Scientist: A proline in a loop of the target, a phage tail assembly protein from Chromobacteriaceae, lies against two helices of an 80-residue minibinder.

The target sequence is: MSTKVIPLAFGLKIGADVHKEIEIRQALLGDMMDAENEASVTDPVTYRAALLTQITVRVGTFTGPLTVKMLRGLNPKDWRAISTAMQELENEGEDEQDSASAF

The starting binder is: MREAARELFEKIMGMSEEEKRRIYEILLELLRAYGYAEEDLAIMLYEKREEVAKILGLPGYEPNDVSLALYRFFKRYKRQ

How do they meet?

Colleague: That proline, P65, touches the binder's A42, S67, L68 and Y71. Binder Y46 lies along the preceding stretch of target loop, and salt bridges reach target D34 and K69. The structures, and every verdict on whether a mutation helps or hurts binding, are computed rather than measured. Each trial mutates the working design, the best binder so far.

Scientist: What happens to binding in the S67Q variant?

Colleague: It likely goes down, so serine stays. In helix 4, S67 rests against target P65. Glutamine instead hydrogen bonds to the backbone of target T63, while binder N64 loses its bond to that residue. The longer side chain may fit poorly so close to the loop.

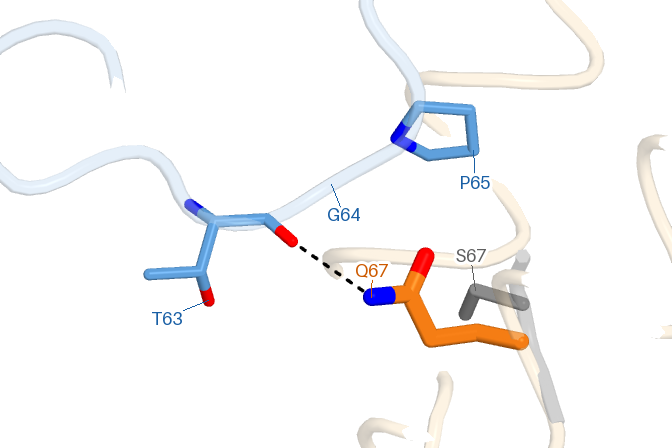
S67Q near target T63, G64 and P65, with the old side chain gray, the new one orange and target residues blue. Each close-up shows one of several predicted models, with close polar atoms joined by dashes; the description keeps to bonds found in a majority of the models.

Scientist: Is E39D+I43L a stronger or weaker binder than the working design?

Colleague: Stronger, by prediction, and both mutations carry forward. Binder loop residue 39 trades its salt bridge with target K69 for packing against it, and binder D40 takes up the bridge. In helix 3, residue 43 shifts from target M70 to G15. A backbone hydrogen bond from binder M1 to target Q54 disappears. Either mutation, or both, could explain the gain.

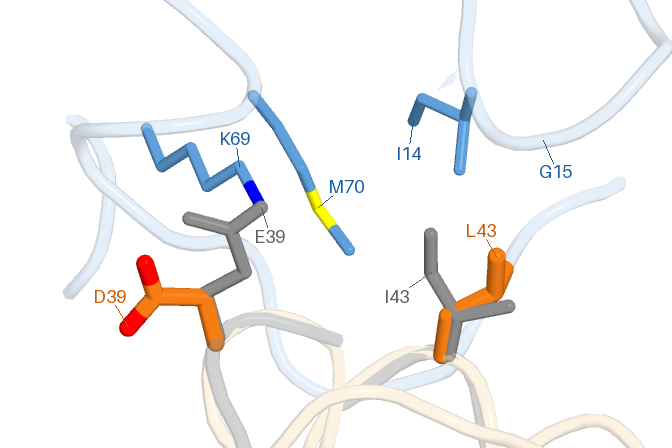
E39D+I43L with target I14, G15, K69 and M70.

Scientist: Which better describes Y46W, stronger or weaker?

Colleague: A stronger binder in the prediction, so it joins the working design. Tryptophan gives up tyrosine's hydrogen bond to the target T61 backbone but still covers F62, T63 and G64. Its broader ring probably suits this stretch, where glycine leaves the backbone accessible. Binder L68 also reaches target G64, and binder K75 pairs with target E38, though S67 eases away from the proline.

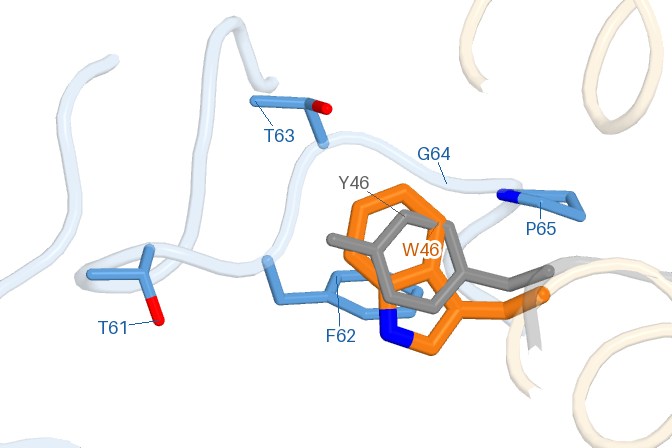
Y46W along target T61 through P65.

Scientist: What does W46Q do to binding?

Colleague: It likely falls sharply, and tryptophan stays. The ring lay across target F62 through G64, but with glutamine the binder cannot be placed reliably. A flexible, polar side chain presumably cannot replace the flat surface that tyrosine and tryptophan offer.

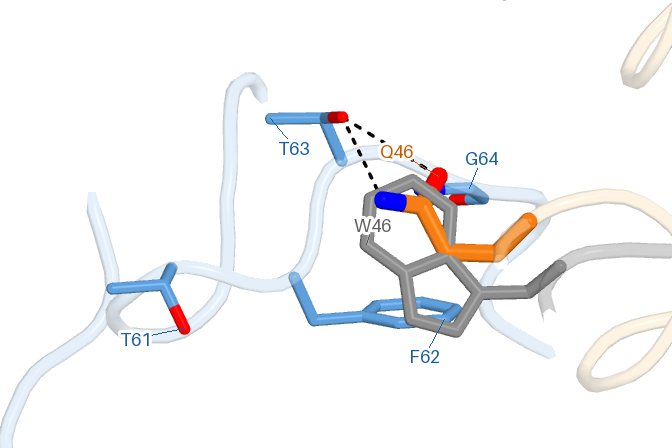
W46Q beside target T61 through G64.

Scientist: Is K75R stronger or weaker?

Colleague: Neither, it is predicted to be about on par, and lysine is kept. Both positive side chains bridge from helix 4 to target E38, so charge may matter more than shape. Binder R79 gains contact with target N37, to no clear benefit.

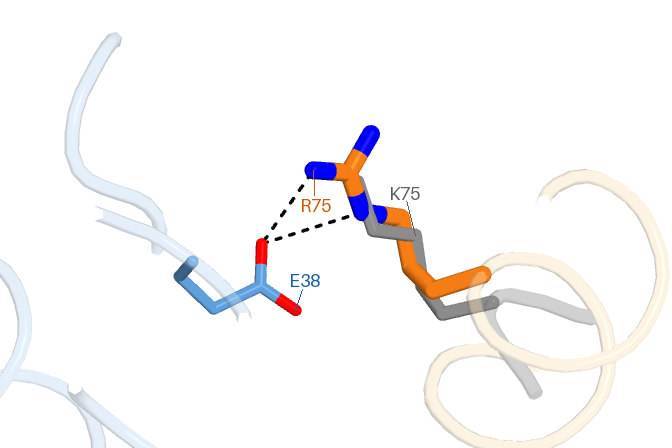
K75R with target E38.

Scientist: Would you call E47F+L68K a stronger binder or a weaker one?

Colleague: A much weaker one, as modelled, so neither is kept. In helix 3, E47 only grazes target G15, and phenylalanine finds no stable partner. In helix 4, lysine touches target G64 and P65 as leucine did, but the binder's K75 bridge to target E38 goes. Putting charge against that uncharged loop could be costly, though the pair's effects cannot be separated.

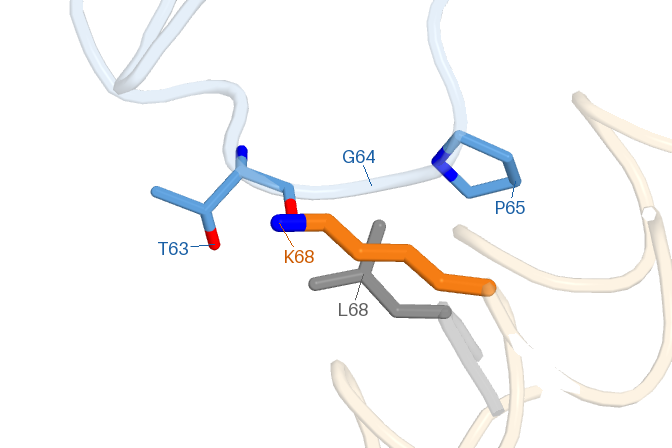
L68K near target T63, G64 and P65.

Scientist: What happens to binding with R2L?

Colleague: It likely drops steeply, so arginine remains. From the binder's N-terminal loop, R2 hydrogen bonds to the target T63 backbone. Leucine's side chain cannot do that, and no dependable arrangement of the complex emerges. That bond may help position the binder.

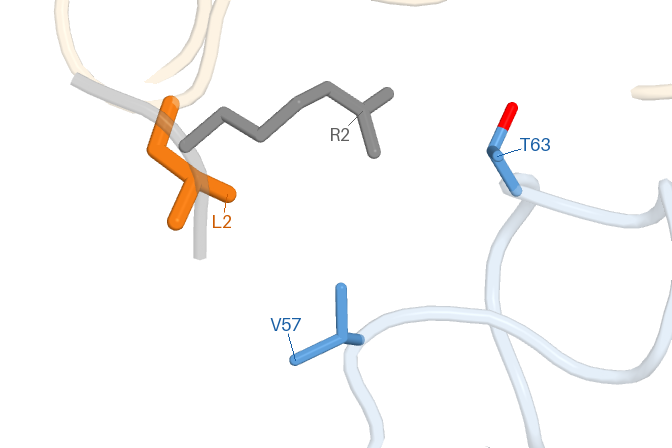
R2L with target V57 and T63.

Scientist: Does D40L bind more strongly or more weakly?

Colleague: Far more weakly, by prediction, and it is dropped. Aspartate pairs with target K69, whereas leucine holds no lasting contact. Binder L43 also leaves target G15, and new contacts, including a hydrogen bond from binder W46 to target T63, do not compensate. Losing the charge pair may unsettle the neighboring helix.

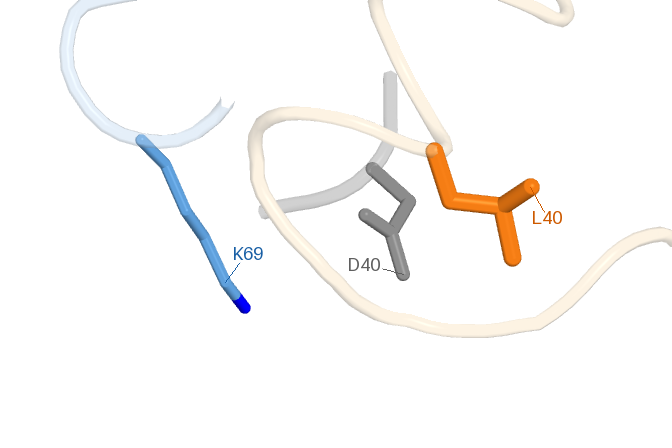
D40L with target K69.

Scientist: Which describes S67G, stronger or weaker?

Colleague: Weaker in the prediction, so serine is retained. It now only brushes target G64 and P65, and glycine brushes just P65. The binder's K75 bridge is lost too. Such light contact explains little, but glycine may loosen helix 4, which carries both positions.

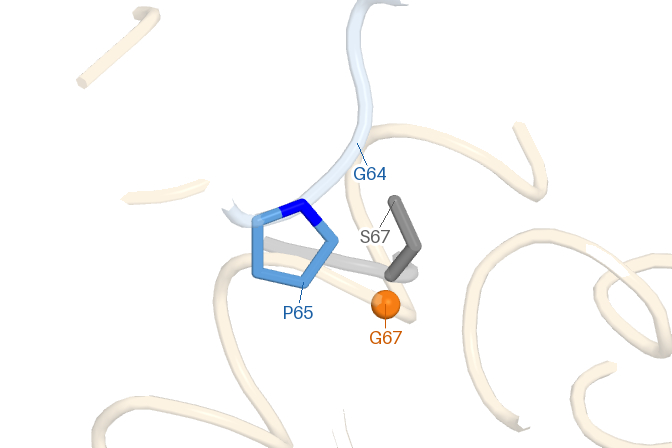
S67G beside target G64 and P65.

Scientist: How does binding respond to A42L+R79H?

Colleague: It likely goes down a long way, and both are discarded. A42 in helix 3 sits against target P65, while R79 in helix 4 skims target N37 and E38. The variant has no trustworthy placement. Leucine might crowd the proline, but histidine's part cannot be ruled out.

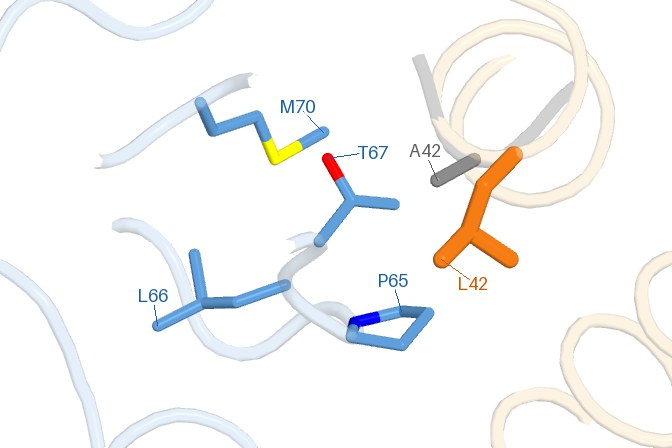
A42L near target P65, L66, T67 and M70.

Scientist: Is D40N stronger or weaker than the working design?

Colleague: Predicted weaker, so aspartate stays. Asparagine turns the salt bridge with target K69 into a hydrogen bond, and the binder's K75 bridge disappears. It costs less than leucine did, suggesting that polarity helps here and negative charge helps more.

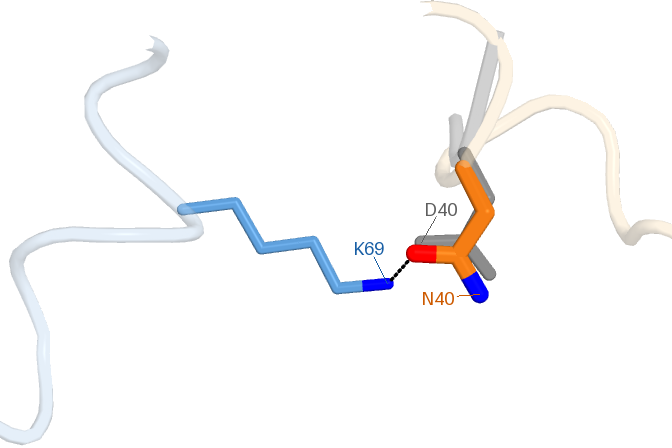
D40N with target K69.

Scientist: Is L43K better described as stronger or weaker?

Colleague: Much weaker, as computed, and it is set aside. Leucine nestles against target I14 and G15, while lysine settles on nothing. Binder D39 loses its packing on target K69, and binder R76 replaces R72 opposite target D34. The nonpolar patch probably has little to offer a charged side chain.

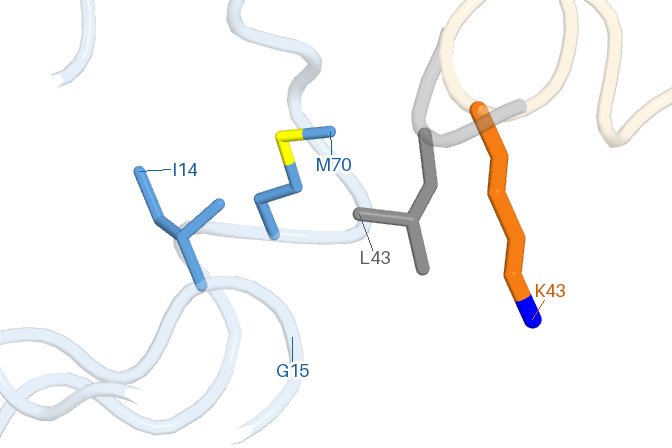
L43K near target I14, G15 and M70.

Scientist: What happens to binding in R2L+Y71L?

Colleague: It likely plunges, so neither carries forward. The mutations remove R2's bond to target T63 and the helix 4 ring resting on target P65 and T67, and the binder's position becomes uncertain. R2L alone already does that, so this says little about Y71.

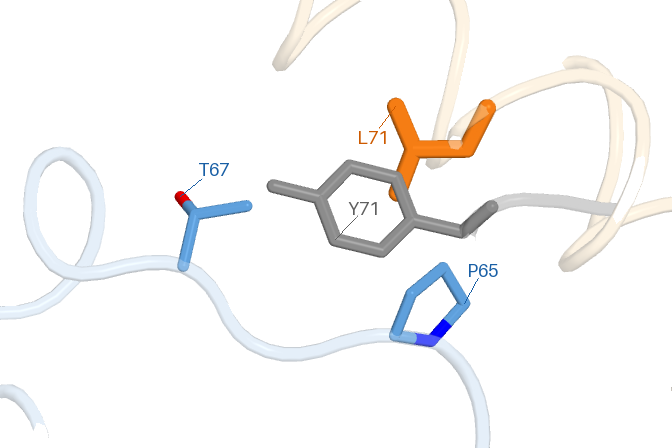
Y71L beside target P65 and T67.

Scientist: Is N64A a stronger or weaker binder?

Colleague: Stronger, by prediction, and it enters the working design. Asparagine in helix 4 hydrogen bonds to target T63, which alanine hardly reaches. The contacts don't explain the gain. Alanine may stabilize the helix, or spare the cost of stripping water from an amide.

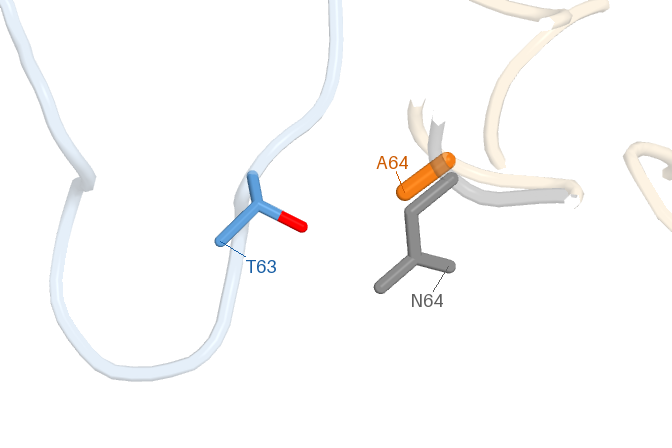
N64A with target T63.

Scientist: Which fits S67D, stronger or weaker?

Colleague: Far weaker in the prediction, so serine stays again. Aspartate presses on target P65, which serine merely brushes. Binder R2 loses its bond to target T63, although binder R79 gains one to the target N37 backbone. With glutamine and glycine also behind, this spot seems to prefer a small, neutral side chain.

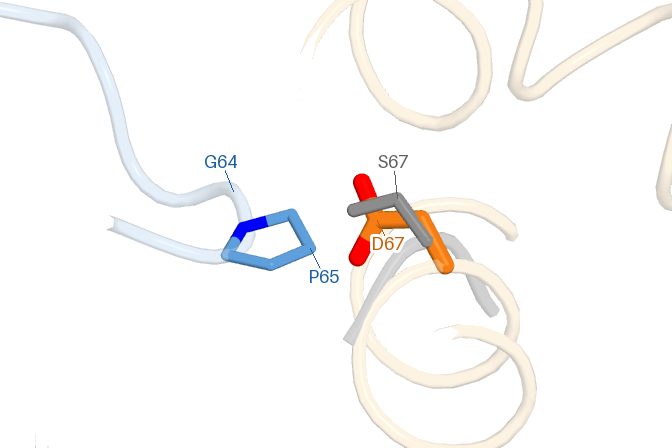
S67D beside target G64 and P65.

Scientist: What does L68Y do to binding?

Colleague: It likely goes down, and leucine is kept. Tyrosine contacts the same target G64 and P65, but binder R2 loses its bond to target T63. The larger ring may disturb the fit around the loop.

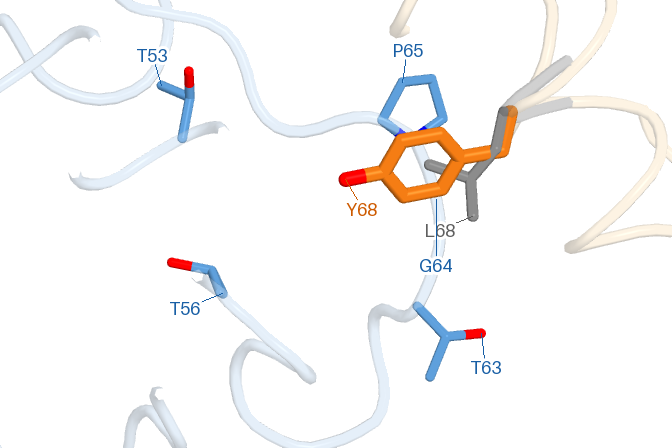
L68Y with target T53, T56, T63, G64 and P65.

Scientist: Is L43T stronger or weaker?

Colleague: Predicted much weaker, so it is dropped. Threonine leaves target I14 and G15 and only grazes M70. Helix 4 rearranges its contacts, losing the R72 and K75 salt bridges while R76 gains one. Together with lysine, this suggests that position 43 needs both reach and nonpolar character.

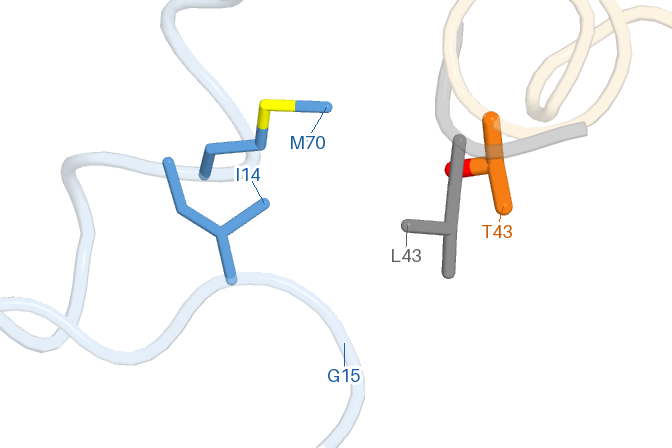
L43T near target I14, G15 and M70.

Scientist: Would L68S be a stronger binder or a weaker one?

Colleague: A weaker one, as modelled, and leucine remains. Serine only skims target T63 through P65, giving up leucine's close packing. Binder R2 again loses its bond, while binder R72 gains one to target Q54. Leucine seems to have the size and nonpolar surface this spot prefers.

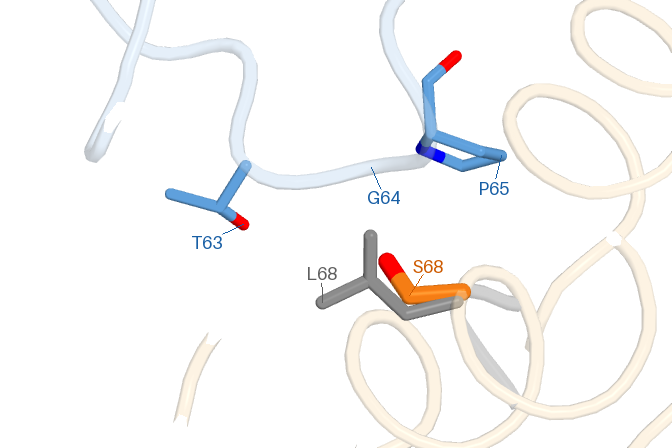
L68S near target T63, G64 and P65.

Scientist: Which design comes out best overall?

Colleague: The one carrying E39D+I43L+Y46W+N64A. It is predicted to bind far better than the starting binder, with a confidently modelled interface.

Its sequence is: MREAARELFEKIMGMSEEEKRRIYEILLELLRAYGYAEDDLALMLWEKREEVAKILGLPGYEPADVSLALYRFFKRYKRQ

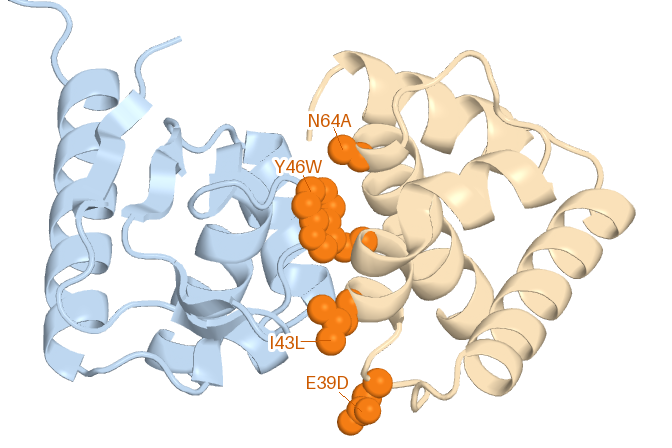
The final complex, with the target pale blue, the binder pale orange and the side chains that differ from the start as orange spheres.

Scientist: So what does this target want from a binder?

Colleague: The predictions favor close cover of the target's F62 to P65 loop, with a broad aromatic at binder position 46, leucine at 68, serine at 67 and arginine at 2 reaching the T63 backbone. Alanine is preferred to asparagine at 64. Binder A42 and Y71 also rest on the proline, though neither is tested alone. Beside the loop, leucine at 43 suits target I14 and G15.

Around these, they favor complementary charges: aspartate at binder 40 for target K69, supported by D39, and lysine or arginine at 75 for target E38. Binder R72 and R79 add bridges to target D34 and E38. They disfavor polar replacements at 43 and 46, removing the charge at 2 or 40, glycine or larger side chains at 67, and either tyrosine or serine at 68.